The starting design is an antibody Fv modelled against a TfoX C-terminal domain-containing protein, with loops from both its heavy chain (HC) and light chain (LC) resting on a largely helical surface. All structures and binding effects described here are computed; none are measured.

The target sequence: MSQLTNLPNIGKILEKQLNTVGIKTIEDLKEIGSKEAWLKIREIDDSACYNRLCGLEGAIQNIRWFDLSDKDKKDLKDFYQFCK

The starting design: VH: QVQLQQSDAELVKPGASVKISCKASGYNFTYYAMHWAKQKPEQGLEWIGYINLYRGTTKYNEKFKGKATLTADKSSSTAYMQLNSLTSEDSAVYFCKRDVFSHWGQGTTLTVSS VL: DIQMTQSPASLSVSVGETVTITCRASENVGDSLAWYQQKQGKSPQLLVYAIDFLKDGVPSRFSGSGSGTQYSLKINSLQSEDFGSYYCQHFGLFLYTFGGGTRLEIK

The predicted pose of the binder on its target:
């Protein structure tokens, strides 16, 4: 019932990608986390960028990605660079 | 191009252990979880479990807890599955498979024979 | 736990015929459904993902469809290379579930 597009930062395209890789609800997304969700999406969209990763984390926290803390942004950036 | 190269067929005695390898190439090994599946003759595929290579965590089908142990060596880009206390019911072809959709290893035939 | 029931278990058909293989889930599986082809002695190969998206290189005679709890793989105008086994798969967040398989044999 809960559509992922009800979360901040998640539009129809990202919702379809999440559903395609088995992430269907906010509860699914919170359980797997932004980093692993982002990795799964890269299997079907290798253009997934740092902003997409920030969008997923913001969605989990129910805030715009611009509003992520500096600590969270740095953590996500370090992860992105490690995986790049 | 992505390749998953599994170790050669094994013939082992009941009660023994075996370790099947799956060497990955053509992609960054830590980006994707590695799944394992069992296929007995005349039966379909059974999912065994996965190892998450980024987080270092594993998850198993309950049927295979205590039977299978999944590990990996990041430096050699190789995933491993160890099977313990082998019986004739463990005779099967075993596949490694990259998360999510495609890319399977070629399979490793295990024969457990007295 | 989600169960996937695949039918028929086997089917004998001739080149040029059209077949439909079905997969029924115990609950709604949404877009998390794929189809694989397995030739004897080979590993499974992906044909269709997300219900109806053909993997690159898969002939257009293959098509997937379905929603809710019922999904189908259709093969139009069978070719000799299409004989083998077919599996549907649901994958959840951490677990994979396979259908029982359909063996497609030449008549």
């Amino acid at each position: 019932m809960s559509q992922l597009t009800n979360l901040p930062n998640i539009g129809k395209i990202l919702e379809k990608q999440l559903n395609t890789v088995g992430i269907k609800t906010i509860e699914d997304l919170k359980e797997i986390g932004s980093k692993e969700a982002w990795l799964k999406i890269r299997e079907i969209d290798d253009s997934a960028c740092y902003n997409r990763l920030c969008g997923l984390e913001g969605a989990i926290q129910n805030i715009r990605w611009f509003d992520l803390s500096d600590k969270d942004k740095k953590d996500l950036k370090d992860f992105y660079q490690f995986c790049k | 191009q992505v390749q998953l190269q599994q170790s050669d067929a094994e013939l082992v005695k009941p009660g023994a252990s075996v370790k099947i390898s799956c060497k990955a190439s053509g992609y960054n090994f830590t980006y994707y979880a590695m799944h394992w599946a069992k296929q007995k003759p005349e039966q379909g595929l059974e999912w065994i479990g996965y190892i998450n290579l980024y987080r270092g965590t594993t998850k198993y089908n309950e049927k295979f807890k205590g039977k299978a142990t999944l590990t990996a060596d990041k430096s050699s880009s190789t995933a491993y599955m160890q099977l313990n206390s082998l019986t004739s019911e463990d005779s099967a072809v075993y596949f490694c498979k990259r998360d999510v959709f495609s890319h399977w290893g070629q399979g490793t035939t295990l024969t457990v024979s007295s | 736990d989600i169960q996937m029931t695949q039918s028929p278990a086997s089917l004998s058909v001739s080149v040029g015929e059209t077949v439909t293989i079905t997969c029924r889930a115990s609950e709604n599986v949404g877009d998390s459904l794929a189809w694989y082809q397995q030739k004897q002695g080979k590993s499974p190969q992906l044909l269709v993902y997300a219900i109806d998206f053909l993997k690159d290189g898969v002939p257009s005679r293959f098509s997937g469809s379905g929603s809710g709890t019922q999904y189908s793989l259709k093969i139009n105008s069978l070719q000799s290379e299409d004989f083998g086994s077919y599996y549907c798969q649901h994958f959840g967040l951490f677990l994979y579930t396979f259908g029982g398989g359909t063996r497609l044999e030449i008549k």

Numbering runs sequentially along each chain, without an antibody scheme. In CDR-H3, HC Asp99 forms a salt bridge with target Lys40, and HC Phe101 lies against target Thr20 and Ile44. CDR-H2 engages target Glu36, while the LC loops reach from target Lys16 to Ile32.

The first variant changes LC Tyr49 to His, and predicted affinity holds. This framework tyrosine only grazes target Thr20. Histidine rests against target Ile44 instead, while LC Phe91 loses contact with target Thr20 and Val21. The gain and losses may cancel, and tyrosine stays.

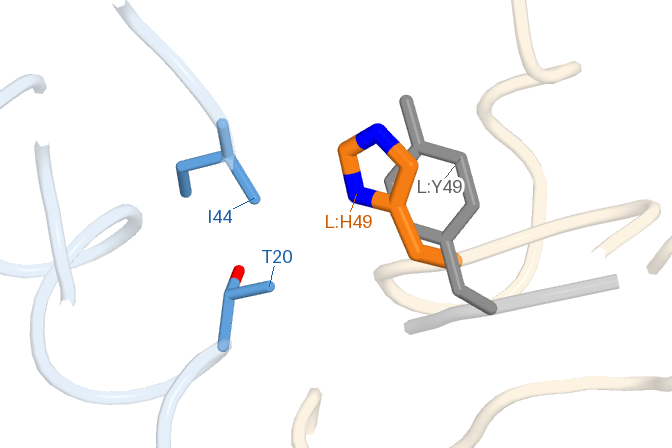
LC Tyr49 to His beside target Thr20 and Ile44, with the old side chain gray, the new one orange and target residues blue. Here and below, any dashes link polar atoms that lie close in one sampled model; the discussion ignores those that don't recur across predictions.

Swapped into the working design, LC Phe91 to Leu boosts predicted binding. The CDR-L3 phenylalanine presses on target Thr20, Val21 and Gly22, whereas leucine just brushes Thr20 and Gly22. Less contact doesn't explain a gain by itself, but the ring may be too bulky here. Leucine is carried forward.

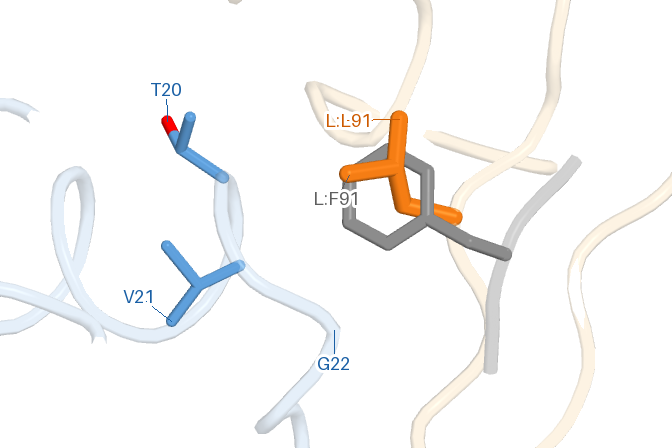
LC Phe91 to Leu with target Thr20, Val21 and Gly22.

HC Val100 to Arg is predicted to be strongly unfavorable for binding. Valine, in CDR-H3, nestles against target Lys40 and Glu43 and hydrogen-bonds to Glu43 through its backbone. The arginine variant can't be placed reliably, so its contacts are unknown. A long, charged side chain may fit poorly in this space, and valine stays.

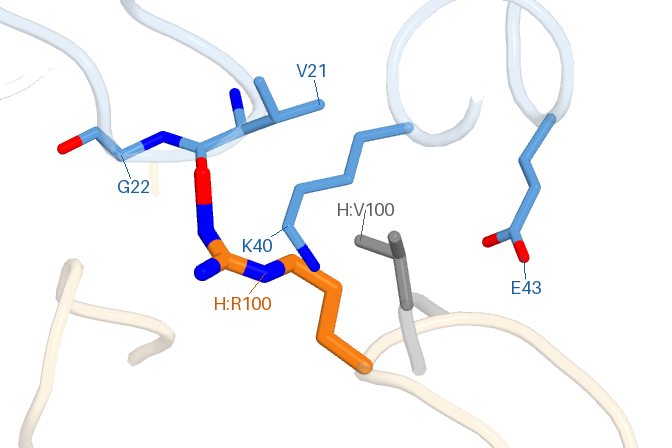
HC Val100 to Arg with target Val21, Gly22, Lys40 and Glu43.

With HC His103 to Asn, computed affinity is about the same. Histidine skims target Glu43, and asparagine makes no lasting contact. Elsewhere, HC Tyr32 meets target Glu43, and HC Tyr54 replaces HC Tyr31 against target Phe79. This CDR-H3 position seems peripheral, and the mutation is dropped.

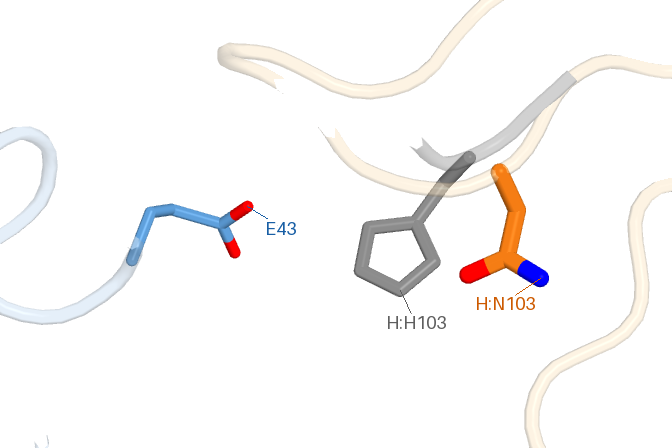
HC His103 to Asn near target Glu43.

Putting LC Asp31 to Thr into the working design does not appreciably alter modelled binding. The CDR-L1 aspartate forms a salt bridge with target Lys16, while threonine hydrogen-bonds to the side chain and backbone of target Thr20. It looks like an even trade of polar contacts, and aspartate stays.

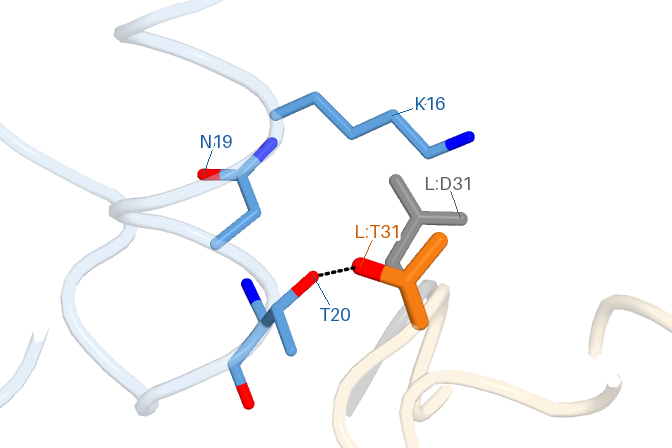
LC Asp31 to Thr with target Lys16, Asn19 and Thr20.

Together, HC Arg55 to Lys and LC Phe53 to Glu are favorable for predicted binding. In CDR-H2, arginine's salt bridge to target Glu36 gives way to a lysine that lightly touches target Ile32. In CDR-L2, phenylalanine lies against target Lys16, but glutamate finds no steady partner. These contacts don't account for the gain, and neither mutation can be credited alone. Both join the working design.

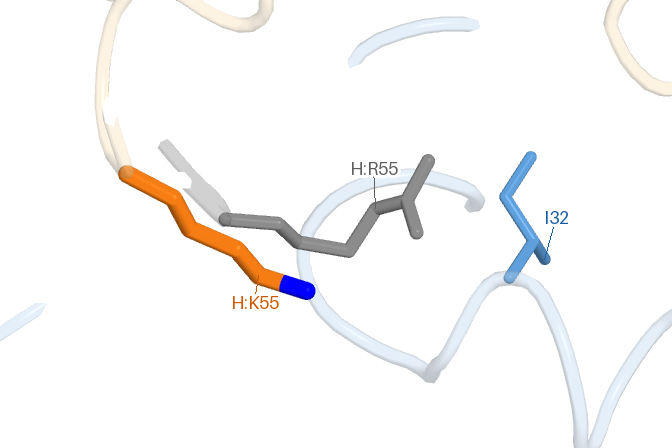
HC Arg55 to Lys near target Ile32, with the old binder laid onto the new pose.

As a result of HC Val100 to Tyr, predicted affinity decreases. Valine now sits against target Val21 and Lys40, with its backbone hydrogen bond to target Glu43. Tyrosine manages only to lean on Glu43, and LC His90 loses a hydrogen bond to target Lys24. Taken with the arginine result, this suggests a site sized for a compact side chain. Valine is kept.

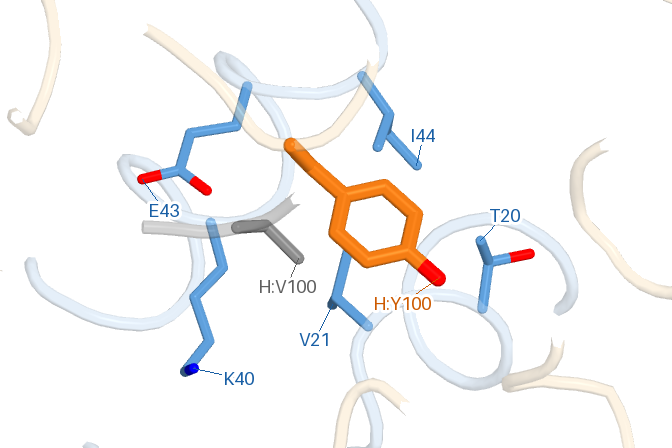
HC Val100 to Tyr with target Thr20, Val21, Lys40, Glu43 and Ile44.

Introduced into the working design, LC Leu91 to Val strengthens modelled binding. Where leucine brushes target Thr20 and Gly22, valine settles against target Val21. A short, branched hydrocarbon seems to suit that nonpolar neighbor better than either larger residue does. Valine is carried forward.

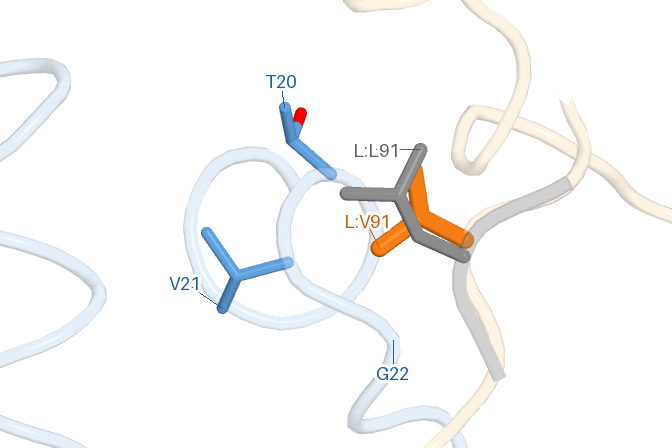
LC Leu91 to Val with target Thr20, Val21 and Gly22.

LC Phe94 to Tyr is computed to be neutral for binding. The CDR-L3 phenylalanine rests on target Glu31, and tyrosine covers both Glu31 and Ile32. Meanwhile HC Tyr54 leaves target Lys35, and HC Ser102 loses its backbone hydrogen bond to target Glu43. Either ring appears to serve, and phenylalanine stays.

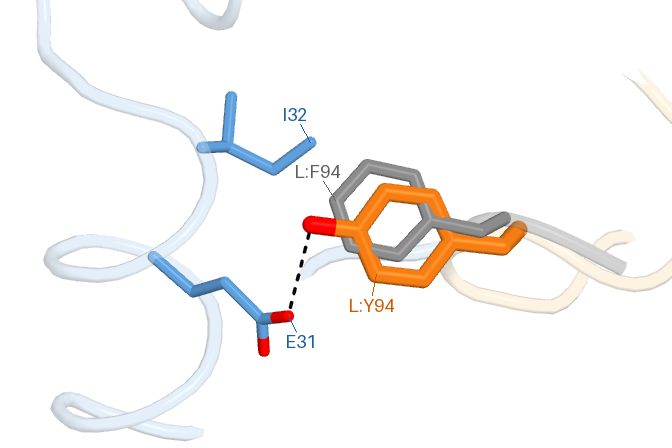
LC Phe94 to Tyr with target Glu31 and Ile32.

After HC Tyr54 to Leu, predicted affinity holds. The CDR-H2 tyrosine lies against target Lys35 and Phe79, while leucine keeps no consistent contact. Neighboring HC Lys55 gains a hydrogen bond to the backbone of target Glu31, which may compensate. The working design is unchanged.

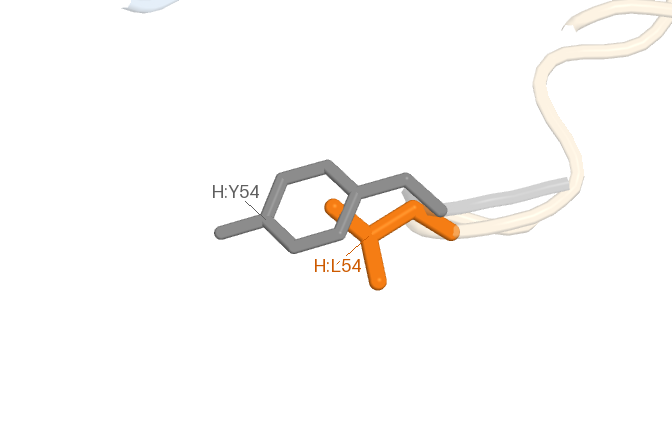
HC Tyr54 to Leu, with the old binder laid onto the new pose and no target residue close enough to draw.

Swapping in LC Leu93 to Ala makes little difference to computed binding. Leucine, in CDR-L3, spans target Asp28, Glu31 and Ile32. Alanine keeps only Asp28 of these but adds a hydrogen bond between its backbone and that of target Gly22. Several HC contacts also shift, so the lost bulk may be offset in more than one place. Leucine stays.

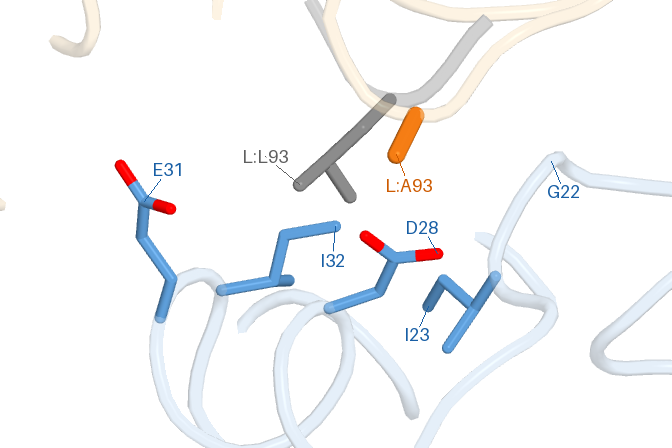
LC Leu93 to Ala with target Gly22, Ile23, Asp28, Glu31 and Ile32.

HC Tyr31 to Leu is favorable for modelled binding. The CDR-H1 tyrosine sits against target Phe82 and Cys83 and hydrogen-bonds to the backbone of target Cys83 and Lys84. Leucine keeps the packing and gives up the hydrogen bonds. Nonpolar fit seems to matter more here, perhaps because bonds to an exposed chain end compete with water. Leucine joins the working design.

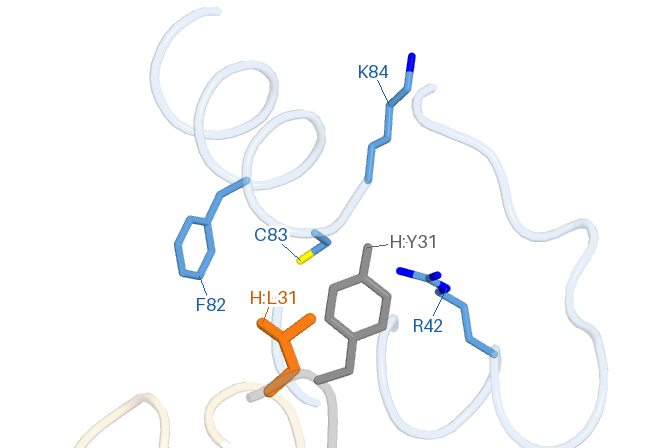
HC Tyr31 to Leu with target Arg42, Phe82, Cys83 and Lys84.

With HC Tyr54 to Leu and LC Asp31 to Thr combined, predicted affinity holds. The HC position moves from target Phe79 to Glu36. The LC threonine rests against target Lys16 and hydrogen-bonds to target Thr20, while LC Glu53 takes over the salt bridge to Lys16. Each mutation was neutral in earlier predictions, and pairing them adds nothing evident. Neither is kept.

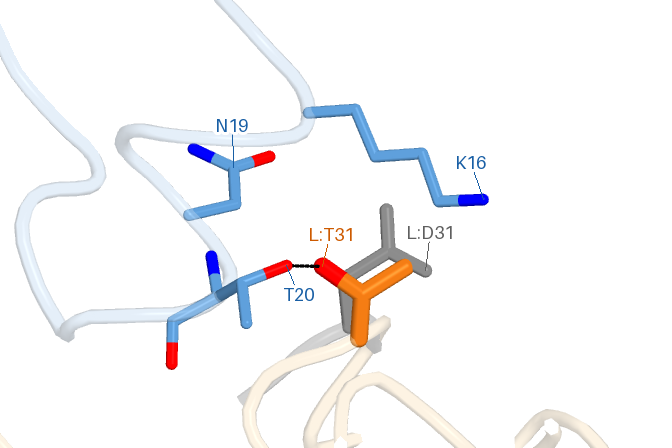
LC Asp31 to Thr in the double variant, with target Lys16, Asn19 and Thr20.

Placed in the working design, LC Phe94 to Ser impairs predicted binding. Phenylalanine now covers target Glu31 and Ile32, and serine holds on to neither. New contacts from HC Asp99 to target Glu43 and LC Tyr49 to target Thr20 apparently don't make up for that. Since tyrosine is tolerated, the likely need is a broad ring surface. Phenylalanine stays.

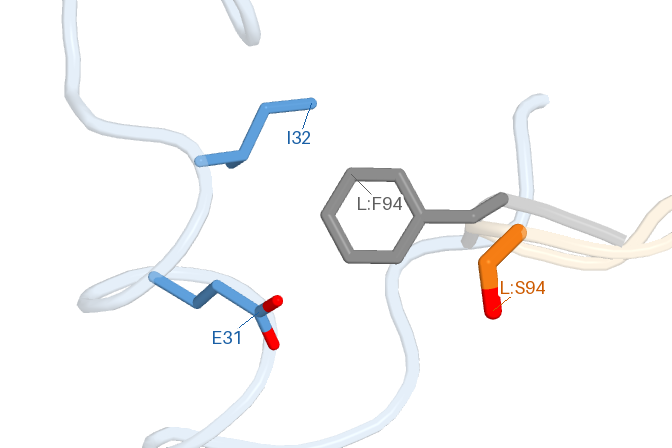
LC Phe94 to Ser with target Glu31 and Ile32.

LC Val91 to Asp is strongly unfavorable for computed binding. Valine fits against target Val21, but aspartate only grazes Val21 and Gly22. LC Ser32 and LC Leu93 pick up contacts with target Lys24 and Lys40, respectively. The two side chains are similar in size, so the probable cost is stripping water from a charge beside a nonpolar patch. Valine is kept.

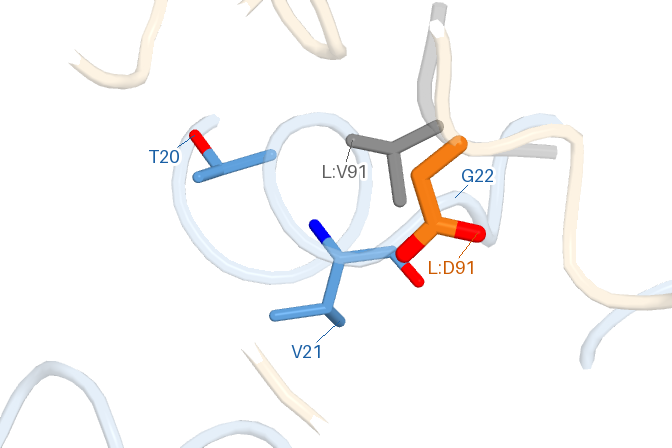
LC Val91 to Asp with target Thr20, Val21 and Gly22.

When LC Asp31 to Thr is tried alone in the current working design, predicted affinity again holds. Aspartate's salt bridge to target Lys16 and contact with target Asn19 give way to hydrogen bonds with target Thr20 and the Lys16 backbone. LC Glu53 once more pairs with Lys16, so the polar contacts seem interchangeable. Aspartate stays.

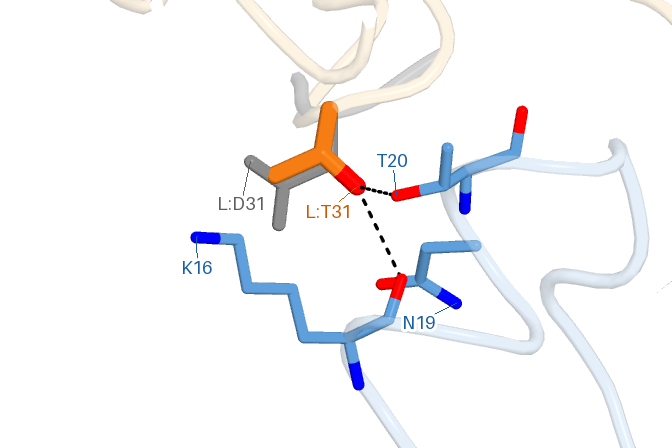
LC Asp31 to Thr as a single mutation, with target Lys16, Asn19 and Thr20.

The best design overall carries HC Tyr31 to Leu, HC Arg55 to Lys, LC Phe53 to Glu and LC Phe91 to Val. It is predicted to bind far better than the starting design, though confidence in its modelled interface is only moderate.

The final design: VH: QVQLQQSDAELVKPGASVKISCKASGYNFTLYAMHWAKQKPEQGLEWIGYINLYKGTTKYNEKFKGKATLTADKSSSTAYMQLNSLTSEDSAVYFCKRDVFSHWGQGTTLTVSS VL: DIQMTQSPASLSVSVGETVTITCRASENVGDSLAWYQQKQGKSPQLLVYAIDELKDGVPSRFSGSGSGTQYSLKINSLQSEDFGSYYCQHVGLFLYTFGGGTRLEIK

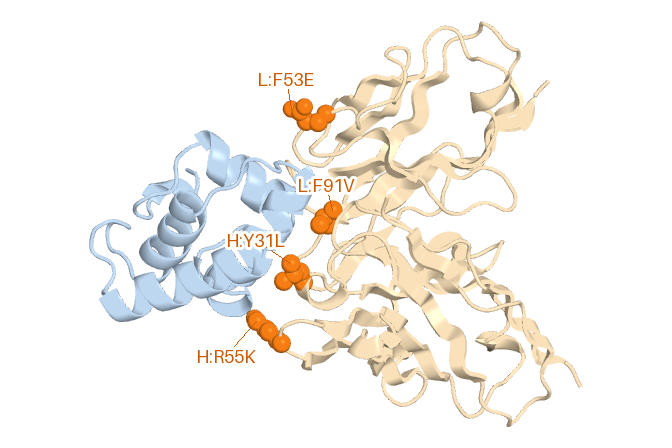
The whole final complex, with the target pale blue, the binder pale orange and the side chains that differ from the start as orange spheres.

Against this target, the predictions favor compact nonpolar side chains around target Val21, with valine at both LC 91 and HC 100. They also favor an aromatic ring at LC 94 over target Glu31 and Ile32, and leucine at HC 31 against target Phe82 and Cys83. HC Phe101 covers target Thr20 and Ile44 in both the starting and final models, though it is never varied.

Charged partners surround this packing in the final model. HC Arg98 pairs with target Glu43, HC Asp99 with target Lys40, and LC Asp31 with target Lys16. HC Lys55 reaches target Glu36 here, but its predicted benefit is known only in combination with LC Glu53. LC 31, 49 and 93 and HC 54 and 103 tolerate the alternatives tried. The predictions argue against large side chains at HC 100, bulk or especially a negative charge at LC 91, and a small polar residue in place of the ring at LC 94.